Nanobody variants against a DUF4060 family protein

The target was a DUF4060 family protein: MRLIIRGEVTPTERIAINEALEAHKKKYNRTGIIVSHKIKIGKNIYPVEIENCRKSYMVTLRNKRQRL

The starting binder was a nanobody (VHH): QGQLVESGGGLVQPGGSLRLSCADAGSISDYRAMGWYRQAPGKERELVARIYSDGSTDYADFVKGRFTISRDNAKSTLYLQMNSLKPEDTAMYYCAKILFFYLGPSKIYWGQGTRVTVSA

This is the structural model for those sequences.
Amino acid sequence: MRLIIRGEVTPTERIAINEALEAHKKKYNRTGIIVSHKIKIGKNIYPVEIENCRKSYMVTLRNKRQRL
Amino acid sequence: QGQLVESGGGLVQPGGSLRLSCADAGSISDYRAMGWYRQAPGKERELVARIYSDGSTDYADFVKGRFTISRDNAKSTLYLQMNSLKPEDTAMYYCAKILFFYLGPSKIYWGQGTRVTVSA
Repeated sequence: MRLIIRGEVTPTERIAINEALEAHKKKYNRTGIIVSHKIKIGKNIYPVEIENCRKSYMVTLRNKRQRL
Repeated sequence: QGQLVESGGGLVQPGGSLRLSCADAGSISDYRAMGWYRQAPGKERELVARIYSDGSTDYADFVKGRFTISRDNAKSTLYLQMNSLKPEDTAMYYCAKILFFYLGPSKIYWGQGTRVTVSA
């Protein structure tokens, strides 16, 4: 199944995304839902949204550059 | 309580076009995205297209440039322009409004659906 990441991500971010995707597959492996997971990149925590789109997973890393 | 009302479905020949509309009468202003999903008999509901609050869009791979999602903010209406329709596009089409939660499943408000039938 293809992985579609919305936007640009670093290799470190991609590793964290893949871990969240594996967790998503175990609990939510069906279409028609979008689930936010938390990932940690350095000291910061970011939501990542994951959706099973049947032939792909669509993933969005939110608030990536927030300094607040 | 989301007040999403779809229209514009119908019967069309292969290669034809339809424009779906979704009137959004709800007052929810903190949504993440709106979208179109479809469900054929015996299949899971699947994403067709999504438009985010920032105007960016996503399309399912099967769309392949044939459909265009848009939103008219003045009319609070979501559109799906469907061109080059194929028999495999036959399904109920649902409008969705998606609210973001920081963790866990998003809240999705669904419309009642409009039927699209593509047959020779």

Residues were numbered sequentially along each chain, not by an antibody scheme. All structures and binding changes were computed predictions, and none was measured.

The site spanned several target strands and their neighbouring loops. It mixed basic residues (Arg2, Arg6, Lys38, Arg54 and Arg62), the acidic Glu49 and Glu51, and nonpolar side chains such as Ile34 and Met58. The nanobody met it with all three CDR loops and part of its framework. Each mutant was made from, and compared with, the best design so far, called the working design.

Consider p.Asp58Lys + p.Ile108Met, which greatly lowered predicted affinity relative to the start. Binder Asp58, in CDR2, had formed a salt bridge with target Arg6, while Ile108, in CDR3, had only grazed target Gly32 and Ile33. The mutant could not be placed reliably on the target. A lysine beside Arg6 would turn attraction into repulsion, a plausible cause, although the two mutations were not separated.

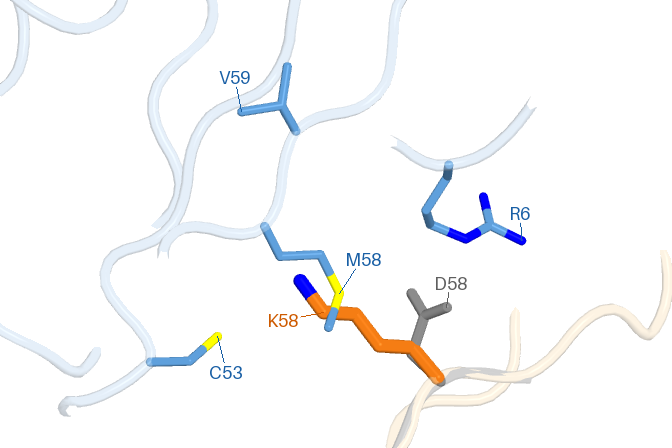
The p.Asp58Lys mutation laid onto the earlier pose, with the old side chain gray, the new one orange, and target Arg6, Cys53, Met58 and Val59 blue. In every panel, a dashed line is a polar contact in that particular model; some don't hold up in repeat predictions, and the text doesn't count them.

For p.Arg32Leu + p.Phe100Leu, the result was a large loss in computed binding. Both binder residues had engaged target Glu49, Arg32 from CDR1 through a salt bridge and Phe100 from CDR3 through packing. No dependable complex emerged. Leucine cannot pair with a carboxylate, so Glu49 may have been left without a compensating charge.

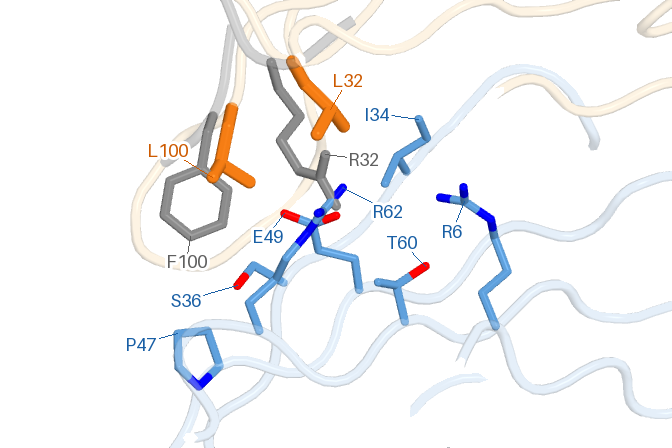
The p.Arg32Leu + p.Phe100Leu mutations, with target residues including Ile34, Glu49 and Arg62.

The single mutation p.Asp58Tyr strengthened predicted binding and entered the working design. Tyrosine gave up the salt bridge to target Arg6, kept contact with Met58 and reached Ile4. Elsewhere, binder Ile108 settled against target Ile34, and binder Glu44 lost its hydrogen bond to target Thr31. Covering a nonpolar patch with an aromatic ring apparently outweighed the lost polar contacts.

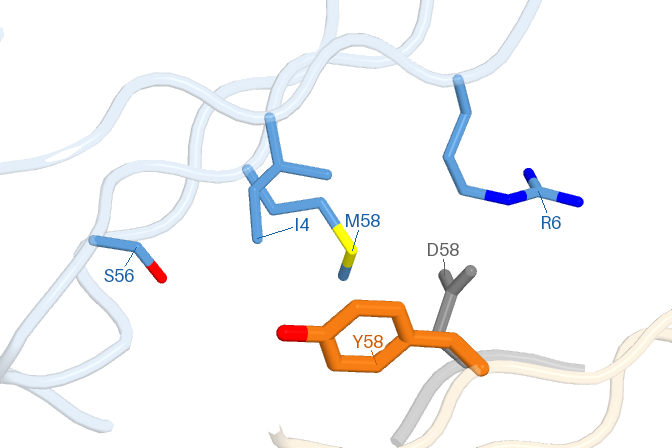
The p.Asp58Tyr mutation, with target Ile4, Arg6, Ser56 and Met58.

Modelled binding after p.Tyr58Gln was reduced. Glutamine lay against target Arg6 and Met58 but no longer reached Ile4. The binder's framework gained contacts, including the hydrogen bond from Glu44 to target Thr31, yet these did not compensate. A flexible polar amide probably covered the patch less well than the ring had.

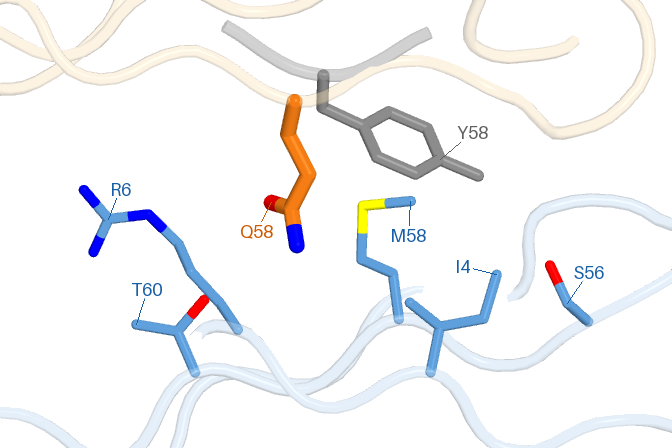
The p.Tyr58Gln mutation, with target residues including Ile4, Arg6 and Met58.

Following p.Tyr52Phe, the complex showed severely impaired binding in the prediction. Binder Tyr52, in CDR2, had rested against target Arg6, and the mutant had no trustworthy placement. Only a hydroxyl was removed, which suggested that this group mattered, although no hydrogen bond to the target explained why.

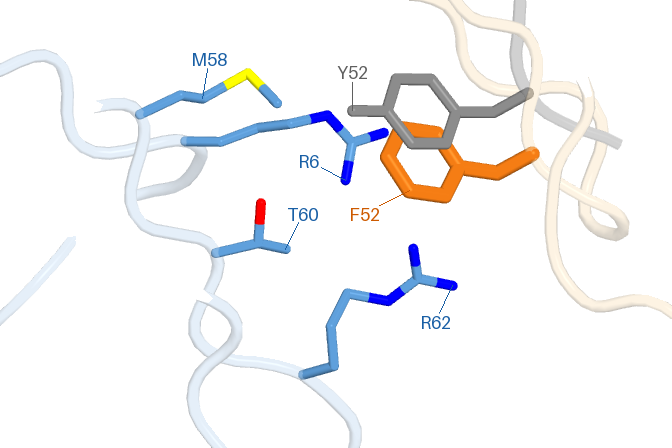
The p.Tyr52Phe mutation, with target Arg6, Met58, Thr60 and Arg62.

The binder was altered by p.Arg50Met + p.Phe101Leu, and its predicted grip was greatly loosened. Arg50, in CDR2, had formed a salt bridge with target Glu51, and the backbone of Phe101, in CDR3, had hydrogen-bonded to target Ser36. The new binding geometry was uncertain. Leucine could in principle keep a backbone bond, whereas methionine could not keep a salt bridge, making Arg50 the likelier loss.

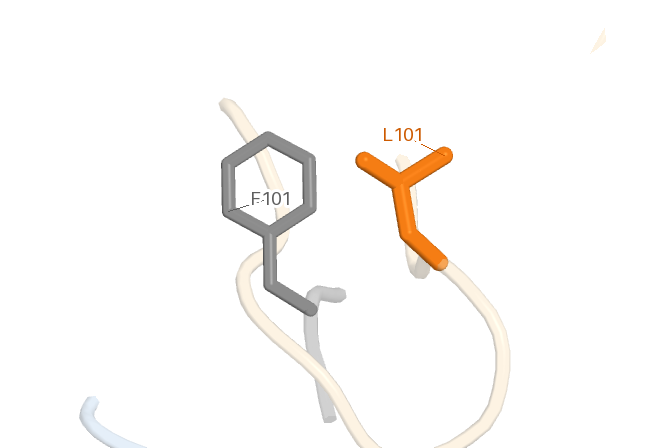
The p.Phe101Leu mutation laid onto the earlier pose, with no target residue near enough to draw.

Consider next p.Phe100Gln + p.Tyr102Phe, which raised predicted affinity and was carried forward. In CDR3, Phe100 had leaned on target Ile34 and Glu49, and Tyr102 on target Pro47. Afterwards Gln100 had no steady partner, Phe102 only brushed target Ser36, and the backbone bond from binder Phe101 to Ser36 was gone. These contacts did not explain the gain, and neither mutation could be credited alone.

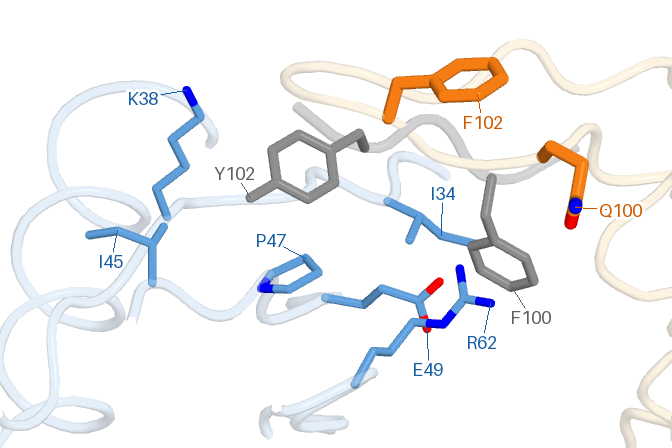
The p.Phe100Gln + p.Tyr102Phe mutations, with target residues including Ile34, Pro47, Glu49 and Arg62.

For p.Tyr52Arg + p.Phe101Tyr, computed binding fell far below that of the working design. Binder Tyr52 had contacted target Arg6, while Phe101 had been only marginally in touch with target Ser36. No reliable arrangement was found for the mutant. Replacing the ring beside Arg6 with another positive charge was the more plausible source of trouble.

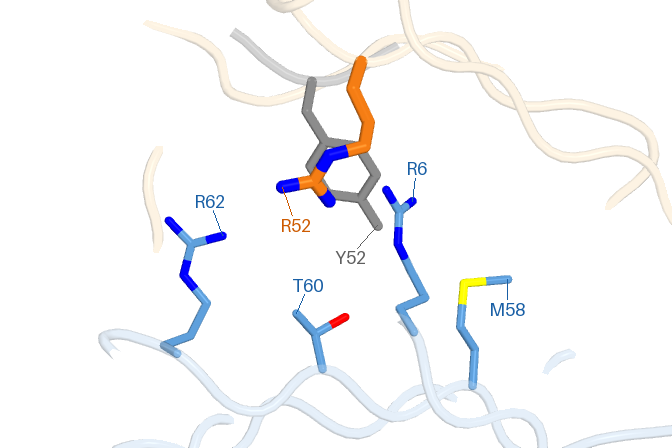
The p.Tyr52Arg mutation, with target Arg6, Met58, Thr60 and Arg62.

The pair p.Ile98Leu + p.Phe101Lys left predicted binding about the same and was not kept. In CDR3, Leu98 sat against target Ile34 as isoleucine had, and Lys101 regained the backbone hydrogen bond to target Ser36. Unless opposing effects cancelled, position 98 tolerated a similar aliphatic residue and position 101 a very different side chain, as might be expected of a contact made through the backbone.

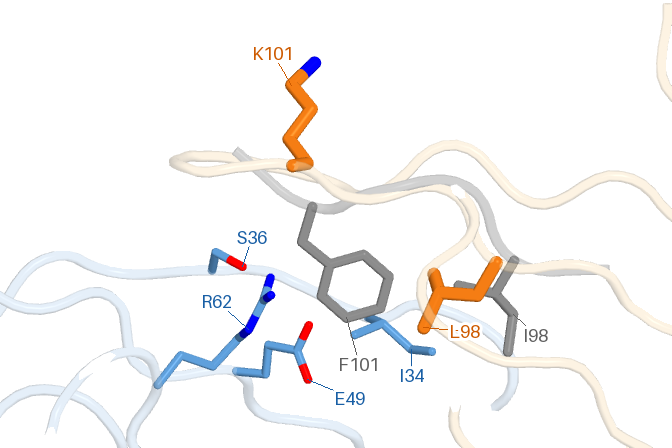
The p.Ile98Leu + p.Phe101Lys mutations, with target Ile34, Ser36, Glu49 and Arg62.

Modelled binding after p.Tyr52Phe + p.Ile108Met was sharply reduced. Both replacements kept the old target partners, Phe52 meeting Arg6 and Met108 meeting Ile34. Binder Arg32 lost its packing against target Arg62, while binder Glu44 gained a hydrogen bond to target Thr31. Such modest changes hardly explained the fall, but it agreed with the effect of p.Tyr52Phe alone.

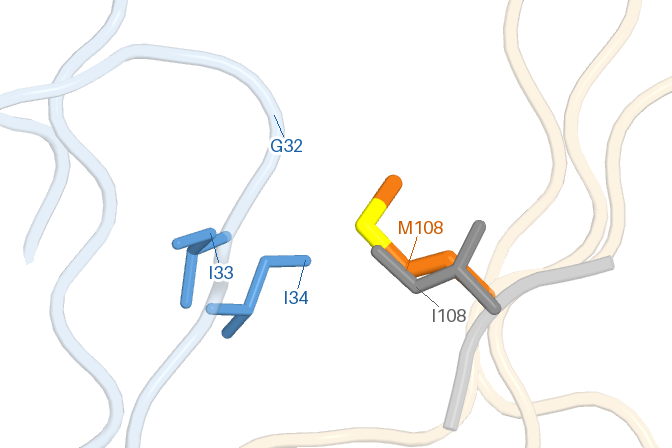
The p.Ile108Met mutation, with target Gly32, Ile33 and Ile34.

Following p.Tyr52Asp + p.Pro105Tyr, predicted binding was badly impaired. Binder Tyr52 had lain against target Arg6, and Pro105, in CDR3, against target Tyr28. The mutant's position on the target was unresolved. Aspartate offered Arg6 an opposite charge but removed the ring, and losing proline may have made CDR3 more flexible. Either could have been responsible.

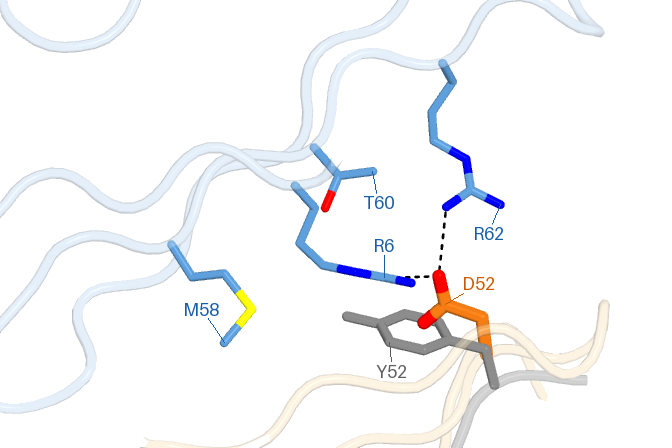
The p.Tyr52Asp mutation, with target Arg6, Met58, Thr60 and Arg62.

When the binder was altered by p.Tyr58His, its computed grip loosened. Histidine still touched target Ile4 and Met58, and CDR3 gained a backbone bond from Phe101 to target Ser36 and a contact between Phe102 and target Ile45. Reaching Ile4 was therefore not sufficient. The smaller, more polar ring probably suited the patch less well than tyrosine.

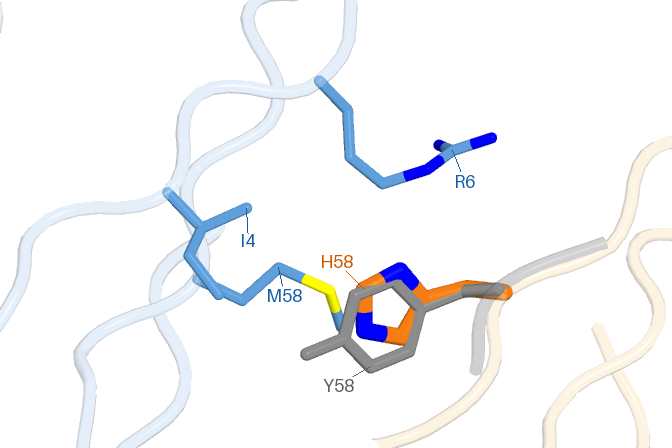
The p.Tyr58His mutation, with target Ile4, Arg6 and Met58.

Consider p.Phe101His + p.Leu103Asp, which raised predicted affinity and became part of the working design. Leu103, in CDR3, had simply rested against target Lys38, whereas aspartate kept that contact and added a salt bridge. Binder His101 restored the backbone bond to target Ser36, and Phe102 came against target Arg62. The new charge pair was an attractive explanation, though its effect was not isolated from that of His101.

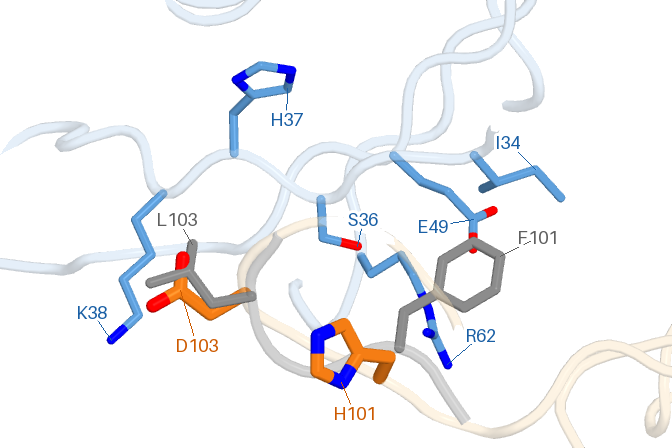
The p.Phe101His + p.Leu103Asp mutations, with target residues including Ser36, Lys38 and Arg62.

For p.Arg32Ile + p.Ile108Gln, the result was a large loss of modelled binding. Binder Arg32 had paired with target Glu49 while lying close to the like charges of Arg6 and Arg62, and binder Ile108 had contacted target Ile34. No credible complex was obtained. Any relief from repulsion was presumably outweighed by losing the salt bridge, making a nonpolar contact polar, or both.

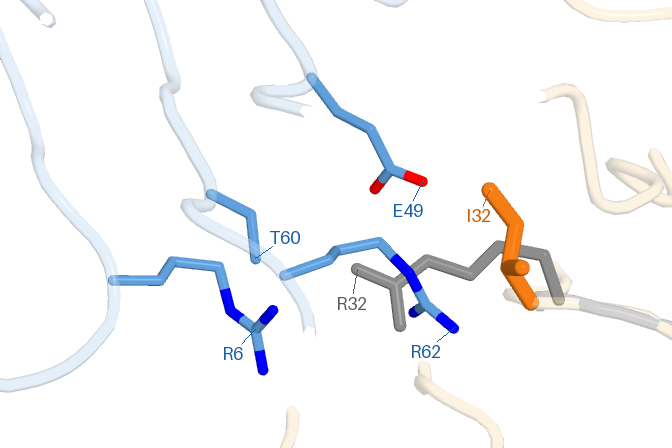
The p.Arg32Ile mutation, with target Arg6, Glu49, Thr60 and Arg62.

The pair p.Arg32Tyr + p.Arg50Ile greatly weakened predicted binding. It removed the binder arginines that had formed salt bridges with target Glu49 and Glu51, and the mutant could not be positioned with confidence. Neutral replacements probably left this acidic stretch of strand poorly complemented.

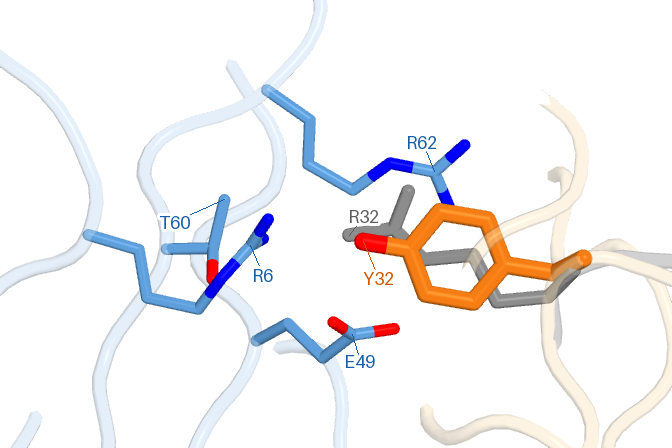
The p.Arg32Tyr mutation laid onto the earlier pose, with target Arg6, Glu49, Thr60 and Arg62.

Computed binding after p.Tyr52Phe + p.Gly104Leu was reduced. Binder Phe52 still met target Arg6, but the nanobody shifted. Gly104, in CDR3, had bonded backbone to backbone with target Ser36, whereas the backbone of Leu104 bonded to target Arg62. Among other changes, binder Tyr58 gained a hydrogen bond to target Ser56, and binder Gln100 lost one it had by then formed with Arg62. A bulky residue may have disrupted the backbone pairing, although the missing hydroxyl at position 52 could also have caused the decline.

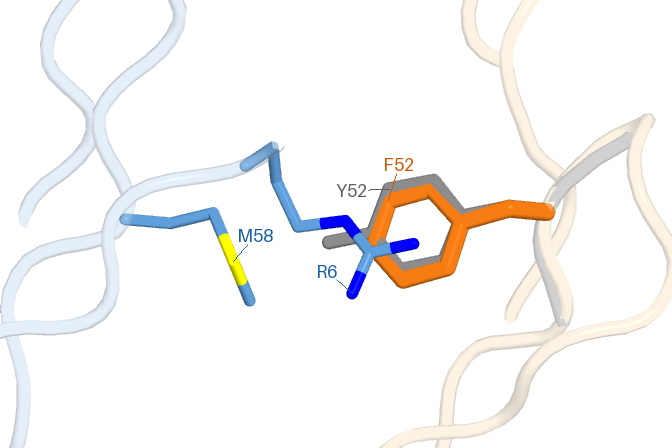
The p.Tyr52Phe mutation, with the old binder laid onto the new pose beside target Arg6 and Met58.

Following p.Tyr58Val, the complex showed weaker predicted binding. Valine contacted target Arg6 and Met58 but lost Ile4. Nonpolar character alone seemed insufficient, probably because the short side chain lacked tyrosine's reach and broad surface.

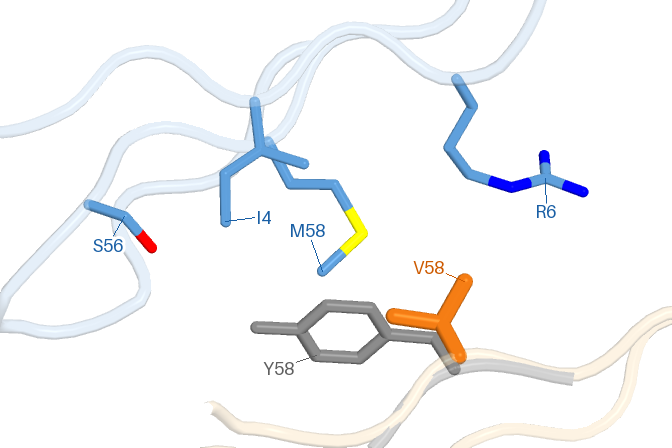
The p.Tyr58Val mutation, with target Ile4, Arg6, Ser56 and Met58.

The best design overall carried p.Asp58Tyr + p.Phe100Gln + p.Phe101His + p.Tyr102Phe + p.Leu103Asp. It ranked far above the start in predicted binding, and its interface was modelled with confidence.

Its sequence was: QGQLVESGGGLVQPGGSLRLSCADAGSISDYRAMGWYRQAPGKERELVARIYSDGSTYYADFVKGRFTISRDNAKSTLYLQMNSLKPEDTAMYYCAKILQHFDGPSKIYWGQGTRVTVSA

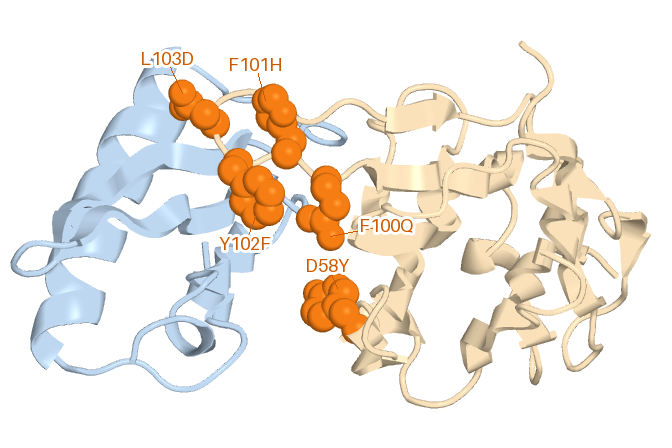
The whole final complex, with the target pale blue, the binder pale orange and the side chains that differ from the start as orange spheres.

Taken together, the predictions favored tyrosine at two CDR2 positions. Binder Tyr58 covered target Ile4 and Met58 and outranked aspartate, glutamine, histidine and valine. Binder Tyr52 lay against target Arg6, where even phenylalanine was a poor substitute. They also favored opposite charges across the interface, with binder Arg32 facing target Glu49, Arg50 facing Glu51, and Asp103 facing Lys38, although these positions were only changed in double mutants. Framework Glu46 and Asp61 paired with target Arg54 and Arg2 and were never varied.

In CDR3, the favored design held aliphatic residues at 98 and 108 against target Ile34 and Pro105 against target Tyr28. Its Gln100 hydrogen-bonded to target Arg62, and its Phe102 met target Pro47 and Arg62. The backbones of binder His101, Gly104 and Ser106 fastened the loop along target Ser36 and Ile34, with position 101 appearing tolerant of different side chains. The predictions argued against replacing Tyr52, shrinking Tyr58, neutralizing the arginines that faced the glutamates, and, less certainly, adding positive charge at 52 or 58 or bulk at 104.